Engineer: The target is a plasmid stabilization protein from Flavobacteriaceae, and the sequence here may be only one domain of it. Target: MEEQSSYLVEITSKAEQYYWSLLVHLYENHSIESANKKSDEIIALAMSLNVNPQRGSLEEDLAHFNKEFRSLIYRITKRKTVKIIYLIDELTNKVYVTDFFATLMNPDRKKKRS
The binder is a nanobody, a single antibody domain, numbered sequentially from its first residue. Starting design: QVQLQESGGGSVQAGGSLTLSCAASGYTKNIYLMGWFRQAPGKENEGVAAIFVRSGATTYADSVKGRFTISRDNAKDTVYLRMNSLKPEDTAIYYCASINLDRGELGFVHYWGQGTQVTVSS
Which part of the target does it face?

Analyst: Mostly a helical surface. On the target's helices the site includes Glu16, Tyr19, Trp20, Leu23, Val24, Tyr27, Glu28, Ile32, Asn36, Ser39, Asp40, Ile43, Ala44, Met47 and Asn50. A strand adds Leu8, Val9, Glu10 and Ile11. So it is largely greasy and aromatic, with acidic and polar groups among the hydrophobic ones. Every structure and every verdict on binding here is computed, read from how a structure prediction model scores the interface; none is measured.

Engineer: The first mutant carries two changes in CDR3, phenylalanine 108 to glycine and valine 109 to serine. Does it bind the target more tightly than the starting design does?

Analyst: Yes, far more tightly, by prediction, and it becomes the running best. In the starting design neither residue has a dependable modelled position against the target. In the mutant, Gly108 lightly touches the target's Asp40, Ile43 and Ala44, and Ser109 comes close to Asp40. Swapping two greasy side chains for a tiny one and a small polar one may suit the space beside an acidic residue. The changes came together, so neither can claim the gain.

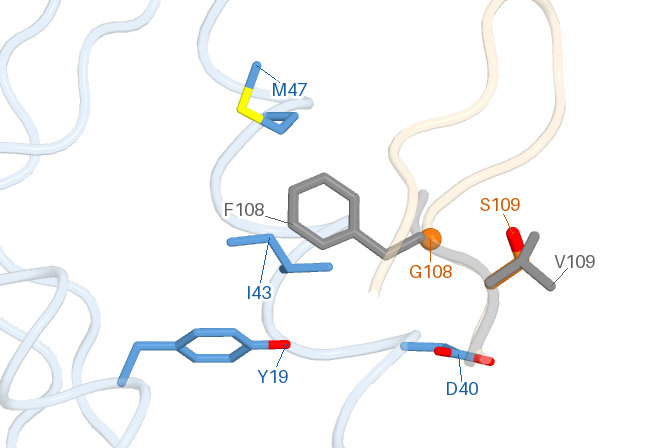
Phenylalanine 108 to glycine and valine 109 to serine, with the old side chains in gray, the new ones in orange and the target's Tyr19, Asp40, Ile43 and Met47 in blue. In every panel, a dashed line is a polar contact in that particular model; only those that persist from model to model count as bonds in the text.

Engineer: Next, isoleucine 99 to leucine with glycine 108 to lysine, both in CDR3. Is the result a stronger or weaker binder?

Analyst: Weaker, by prediction, so the running best stays. Ile99 makes light contact with the target's Tyr19, Leu23, Ser39, Asp40 and Ile43. Leu99 presses more firmly on Tyr19 and Ile43 but loses the rest. Lys108 keeps only a slight contact with Asp40, with no salt bridge despite the opposite charges. The binder's Tyr32 also leaves Tyr19. The contacts can't say which change does the harm.

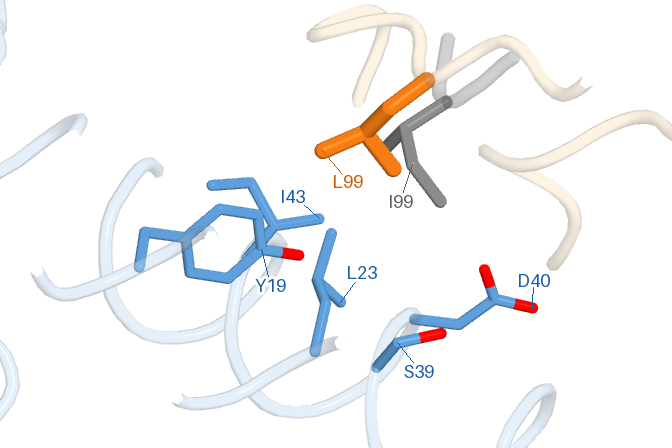
Isoleucine 99 to leucine, with the target's Tyr19, Leu23, Ser39, Asp40 and Ile43.

Engineer: Now CDR1: leucine 33 to phenylalanine. How does this mutant compare with the running best?

Analyst: It is predicted to bind far worse, and it is not carried forward. Leu33 rests against the target's Tyr19, while Phe33 reaches Tyr19, Trp20 and Leu23. The binder's His110 also trades a hydrogen bond with Asn36 for one with Ser39. More contact with a worse verdict is a puzzle the contacts don't settle; the larger ring may simply crowd this spot.

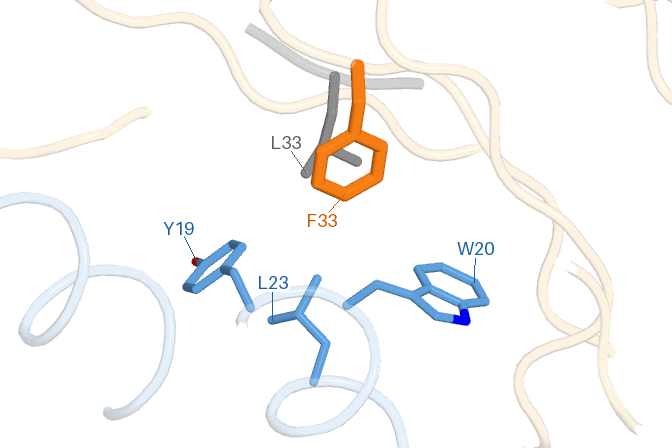
Leucine 33 to phenylalanine, with the target's Tyr19, Trp20 and Leu23.

Engineer: Back in CDR3, isoleucine 99 to valine plus histidine 110 to serine. Would that compromise the binder's hold?

Analyst: Unlikely; the hold is predicted to stay about the same, and the running best is kept. Val99 is slightly smaller and still touches the target's Tyr19, Leu23 and Ser39. His110 hydrogen-bonds to Asn36 and Asp40; Ser110 keeps the bond to Asp40 and still lies against Asn36. Serine is polar too, which probably helps it stand in for histidine. Since the changes were paired, a small gain from one could hide a small loss from the other.

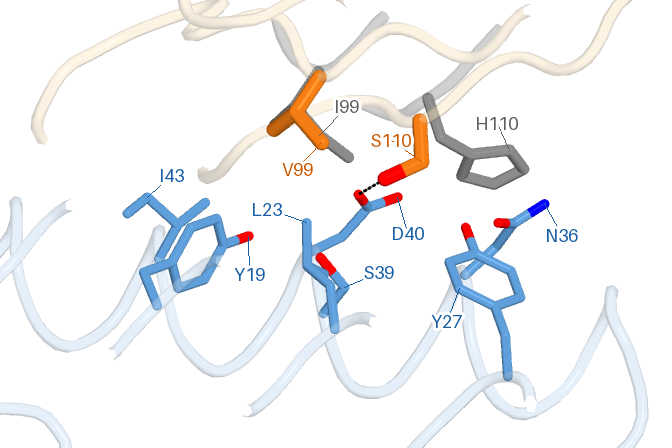
Isoleucine 99 to valine and histidine 110 to serine, with the target's Tyr19, Leu23, Tyr27, Asn36, Ser39, Asp40 and Ile43.

Engineer: In CDR2, phenylalanine 52 to tryptophan. Does the mutant bind more tightly than the running best?

Analyst: No, about as tightly, in the model's estimate, so the running best stays. Phe52 lies against the target's Glu16; Trp52 does the same and also reaches Trp20. Elsewhere the binder's Asn45 leaves Tyr27, and Ser55 loses its hydrogen bond to Glu16. The wider aromatic surface may be offset by those losses.

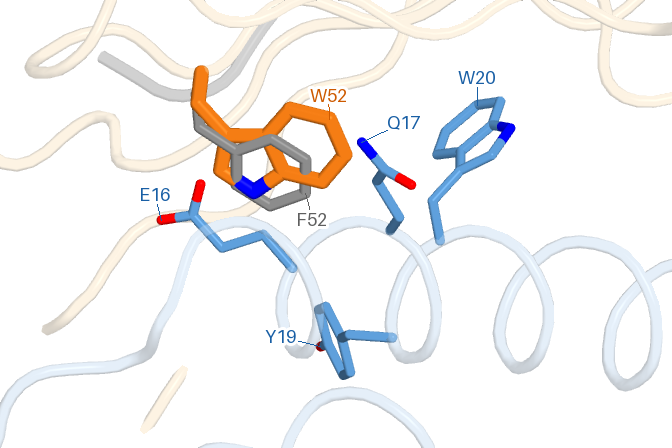
Phenylalanine 52 to tryptophan, with the target's Glu16, Gln17, Tyr19 and Trp20.

Engineer: Histidine 110 to phenylalanine, alone this time. Stronger or weaker?

Analyst: Much weaker, by prediction, and the change is dropped. His110 hydrogen-bonds to the target's Asn36 and Asp40. Phe110 can't do that with its side chain, and it settles against Tyr27 instead. Leu33 and Ile99 of the binder pick up greasy contacts with Trp20, Tyr19 and Leu23, but these don't rescue the verdict. The likely reason is lost polarity, which fits with serine being tolerated here in the earlier pair.

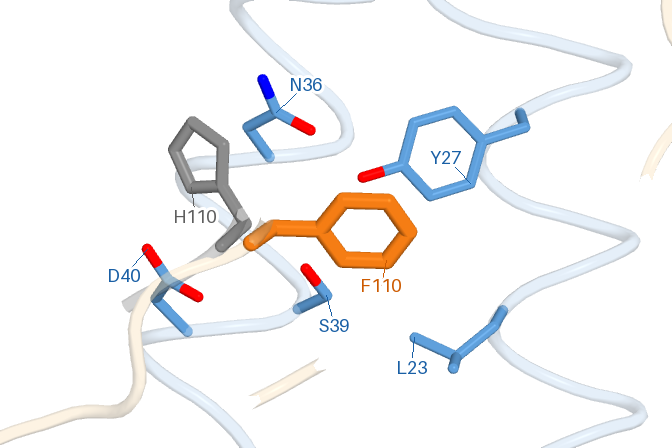
Histidine 110 to phenylalanine, with the target's Leu23, Tyr27, Asn36, Ser39 and Asp40.

Engineer: Leucine 101 to isoleucine, also in CDR3. How does this one compare with the running best?

Analyst: It is predicted to bind better, and it becomes the running best. Both side chains lie against the target's Ile43 and Met47, so the direct contacts hardly change. The differences are nearby: the binder's Ile99 now sits firmly against Tyr19 and Leu23, and the Arg103 side chain hydrogen-bonds to the backbone of Val9. Isoleucine's different shape may let the loop settle better, though that is only an inference.

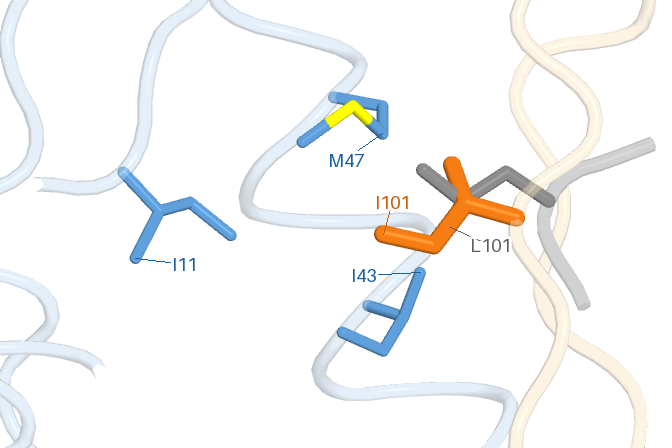
Leucine 101 to isoleucine, with the target's Ile11, Ile43 and Met47.

Engineer: On that background, leucine 33 to tryptophan in CDR1. Is the hold likely to suffer?

Analyst: Yes, severely, according to the prediction, so the running best stays. Leu33 leans on the target's Tyr19; Trp33 turns to Trp20 and Leu23. Meanwhile, Ile99 leaves Leu23, Leu106 leaves Asn50, and the backbone hydrogen bond from Ser109 to Asp40 disappears. As with phenylalanine, an aromatic here is probably too bulky, even though it finds partners.

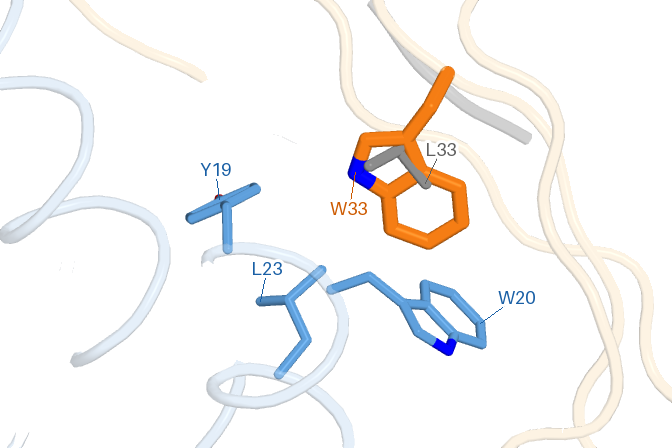
Leucine 33 to tryptophan, with the target's Tyr19, Trp20 and Leu23.

Engineer: Alanine 50 to leucine, in CDR2. Does it bind more tightly?

Analyst: No, far less tightly, by prediction, and the running best is unchanged. Ala50 sits against the target's Trp20. With Leu50 the model no longer places the residue reliably on the target at all. A small side chain next to a large ring probably leaves little room for growth.

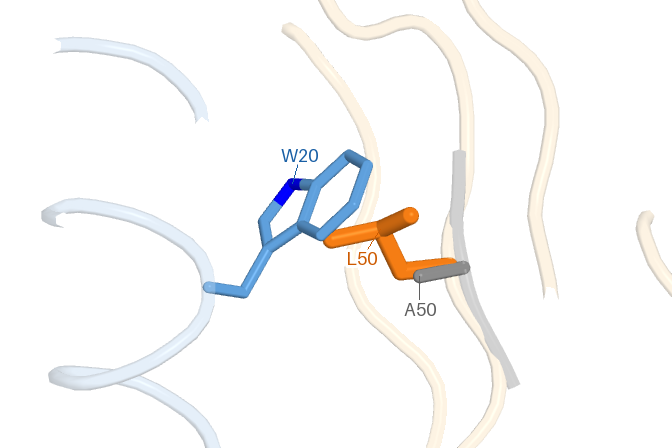
Alanine 50 to leucine, the mutant laid onto the earlier design's pose, with the target's Trp20.

Engineer: Serine 55 to glycine, again in CDR2. Stronger or weaker?

Analyst: Neither; it is predicted to be comparable, and the running best is kept. Ser55 hydrogen-bonds to the target's Glu16. Gly55 has no side chain to do so and keeps no lasting contact with the target. That bond seems to add little to the predicted binding.

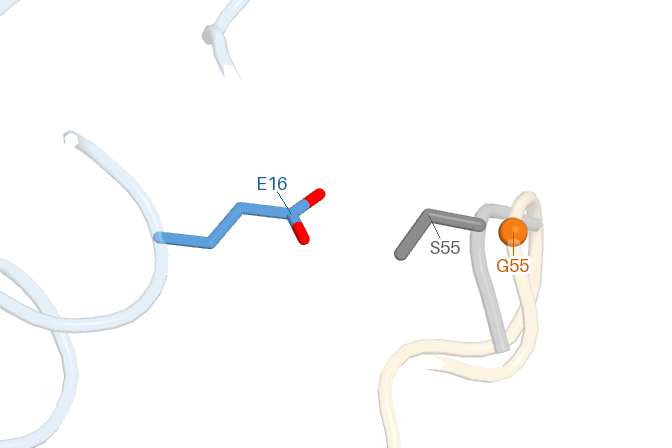
Serine 55 to glycine, with the target's Glu16.

Engineer: Serine 109 to aspartate, in CDR3. How does the mutant compare?

Analyst: It is expected to bind far worse, and it is not kept. The backbone of Ser109 hydrogen-bonds to the target's Asp40. With Asp109 that bond is gone and only a faint contact remains. Two negative charges facing each other likely repel.

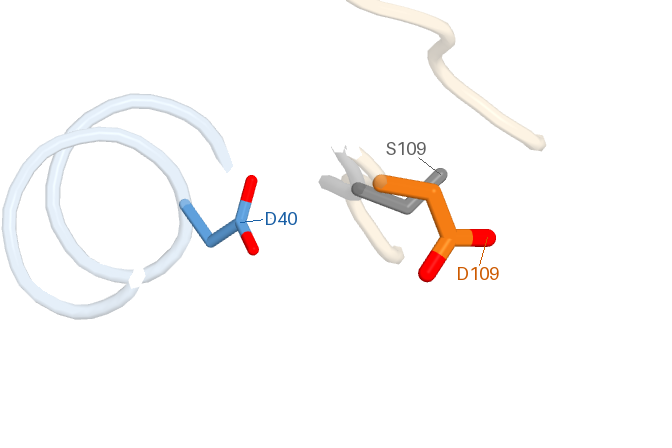
Serine 109 to aspartate, with the target's Asp40.

Engineer: Two CDR2 changes together: alanine 50 to isoleucine and serine 55 to arginine. Would they compromise the hold?

Analyst: Yes, badly, by prediction, so the running best stands. Arg55 does form a salt bridge with the target's Glu16, and it lies against Ser13. Ile50 still touches Trp20, as Ala50 did. But the binder's Phe37 leaves Trp20, and Ser109 loses its backbone hydrogen bond to Asp40. Extra bulk at position 50 is a plausible cause, given the leucine result, but the pair can't prove it.

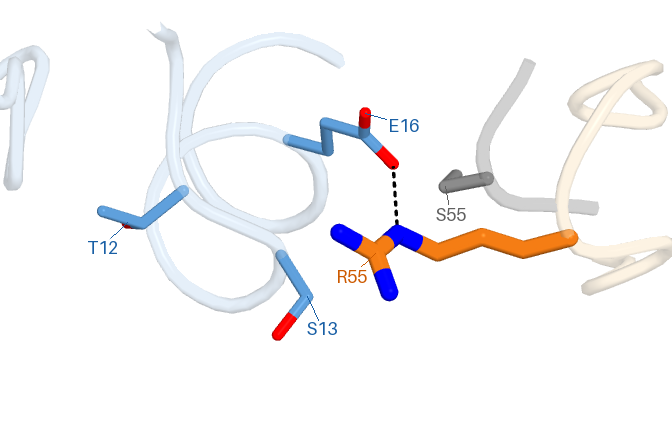
Serine 55 to arginine, with the target's Thr12, Ser13 and Glu16.

Engineer: Leucine 33 to proline, in CDR1. Tighter than the running best?

Analyst: No, less tightly, the model predicts, and the change is dropped. Pro33 moves from the target's Tyr19 to Trp20. Its neighbor Tyr32 loses both its hydrogen bond to Glu16 and its contact with Tyr19, and Ser55 loses its bond to Glu16 as well. Proline stiffens the backbone, which may have pulled the loop out of place.

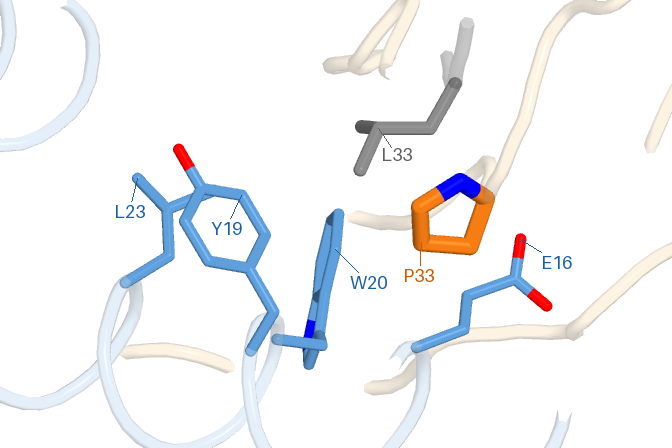
Leucine 33 to proline, with the target's Glu16, Tyr19, Trp20 and Leu23.

Engineer: That neighbor, then: tyrosine 32 to tryptophan. Is it a stronger or weaker binder?

Analyst: Stronger, by prediction, and it becomes the running best. Tyr32 lies against the target's Ile11 and Tyr19 and hydrogen-bonds to Glu16. Trp32 keeps all of that and spreads onto Glu16 and Ile43. Around it, Leu33 swaps Tyr19 for Trp20, Phe37 gains Leu23, and Phe52 gains Trp20, while Ile99 leaves Tyr19. A larger aromatic that still hydrogen-bonds probably suits this mixed patch.

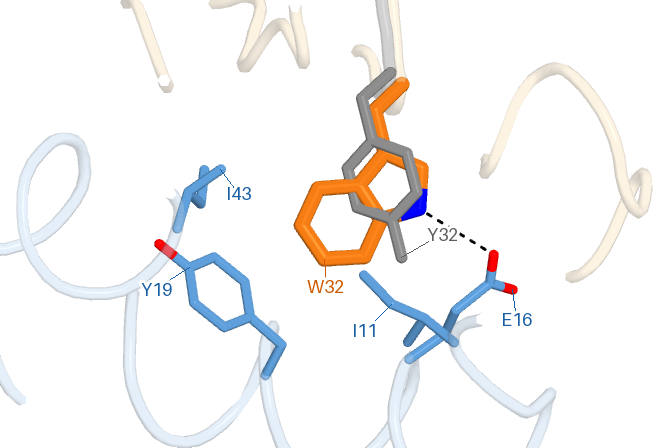
Tyrosine 32 to tryptophan, with the target's Ile11, Glu16, Tyr19 and Ile43.

Engineer: On the new background, serine 55 to leucine. How does it compare?

Analyst: It is predicted to bind comparably, so the running best stays. Leu55 gives up the hydrogen bond to the target's Glu16 and only grazes Ser13. As with glycine, losing that bond appears to cost little.

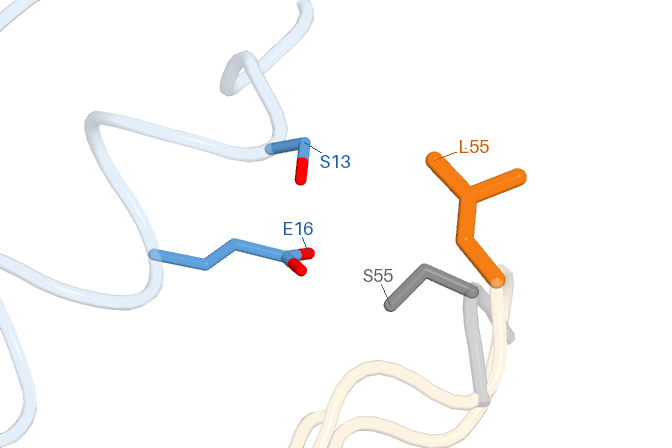
Serine 55 to leucine, with the target's Ser13 and Glu16.

Engineer: Phenylalanine 52 to asparagine. Is the hold at risk?

Analyst: Yes, it is predicted to weaken, and the change is not carried forward. Phe52 now lies against the target's Glu16 and Trp20. Asn52 gains a hydrogen bond to Glu16 but loses Trp20, and Leu33 leaves Trp20 too. The small polar side chain probably can't replace an aromatic surface beside that ring.

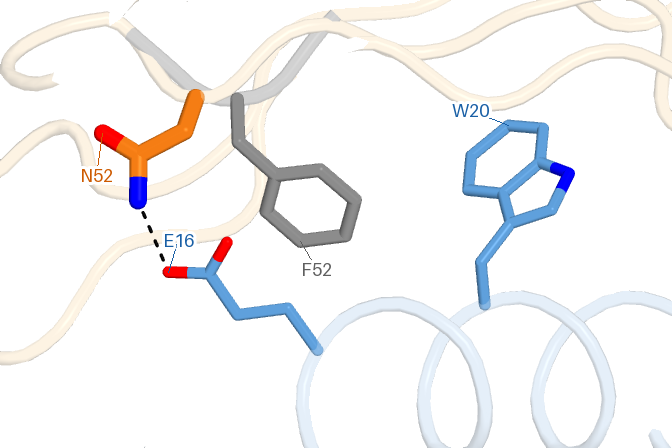
Phenylalanine 52 to asparagine, with the target's Glu16 and Trp20.

Engineer: Leucine 106 to proline, in CDR3. Does it bind more tightly?

Analyst: No, far less tightly, by prediction, and the running best is kept. Leu106 rests against the target's Met47 and Asn50; Pro106 shifts to Ser48. The backbone bond from Ser109 to Asp40 is lost, though Gly104 gains one to Asn50. A rigid residue may disturb the loop here.

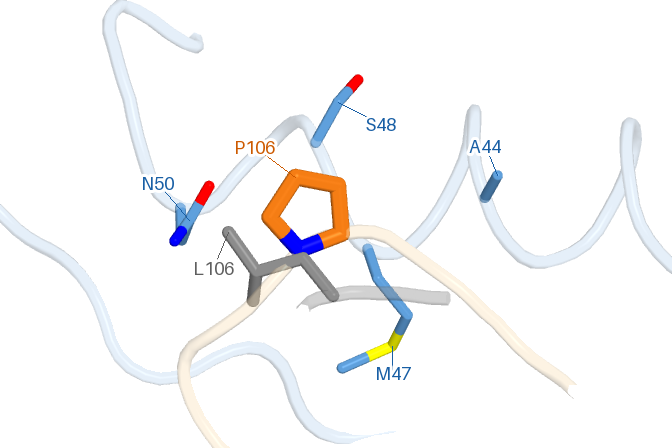
Leucine 106 to proline, with the target's Ala44, Met47, Ser48 and Asn50.

Engineer: And leucine 106 to isoleucine, a much milder change?

Analyst: Still a much weaker binder, by prediction, so the running best remains. Ile106 touches the target's Ala44 instead of Met47 and Asn50. Ser109 again loses its backbone bond to Asp40, and Trp112 loses its hydrogen bond to Asn36. Both residues are greasy and equal in size, so shape is the likelier issue.

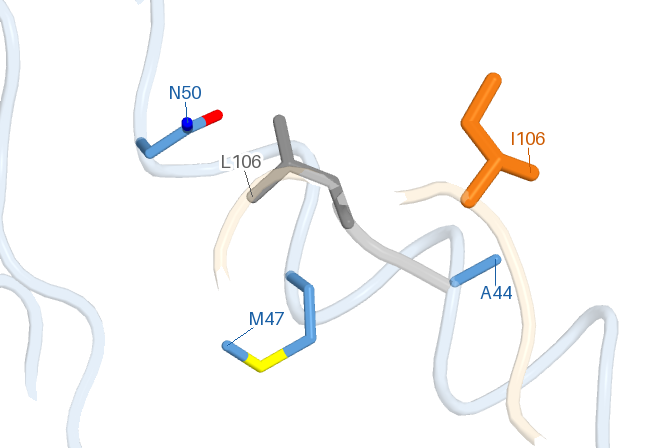
Leucine 106 to isoleucine, with the target's Ala44, Met47 and Asn50.

Engineer: Which design finishes on top, then?

Analyst: The tyrosine 32 to tryptophan mutant, which also carries isoleucine 101, glycine 108 and serine 109. It is predicted to bind far better than the starting design, with a confidently modelled interface. Whether it really binds is unknown. Final design: QVQLQESGGGSVQAGGSLTLSCAASGYTKNIWLMGWFRQAPGKENEGVAAIFVRSGATTYADSVKGRFTISRDNAKDTVYLRMNSLKPEDTAIYYCASINIDRGELGGSHYWGQGTQVTVSS

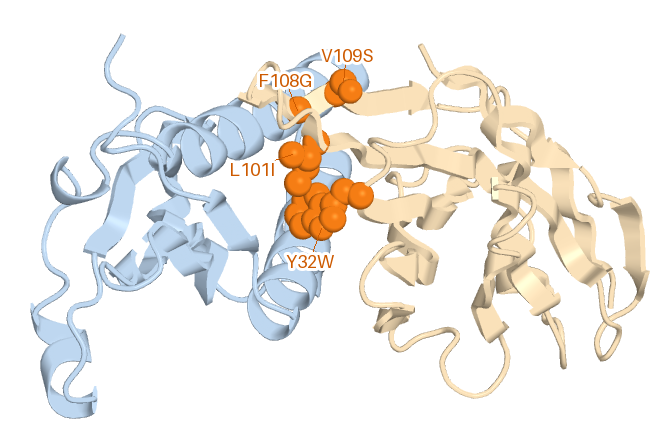
The whole final complex, with the target in pale blue, the binder in pale orange and the side chains that differ from the start as orange spheres.

Engineer: What does this target want from a binder?

Analyst: The predictions favor a large aromatic at position 32 that can also hydrogen-bond to the target's Glu16, with tryptophan ahead of tyrosine. Position 33 favors leucine; phenylalanine, tryptophan and proline all do worse. Position 50, against the target's Trp20, favors alanine: leucine fails there, and isoleucine was tried only alongside another change. Position 52 wants an aromatic, either phenylalanine or tryptophan, rather than asparagine.

In CDR3, isoleucine is favored over leucine at 101, but leucine over isoleucine or proline at 106, where the target offers Met47 and Asn50. So greasy residues are not interchangeable. Position 110 favors a polar side chain near Asn36 and Asp40: histidine works, serine holds up when paired with valine 99, and phenylalanine does not. Glycine 108 with serine 109 is favored as a pair, with their separate shares unknown. Avoid a negative charge at 109, facing Asp40.

Position 55 is forgiving, since glycine and leucine both match serine. Position 99 is less clear, because its changes always came with others. And a new contact, even a salt bridge, is no guarantee: several mutants gain contacts and are still predicted to bind worse.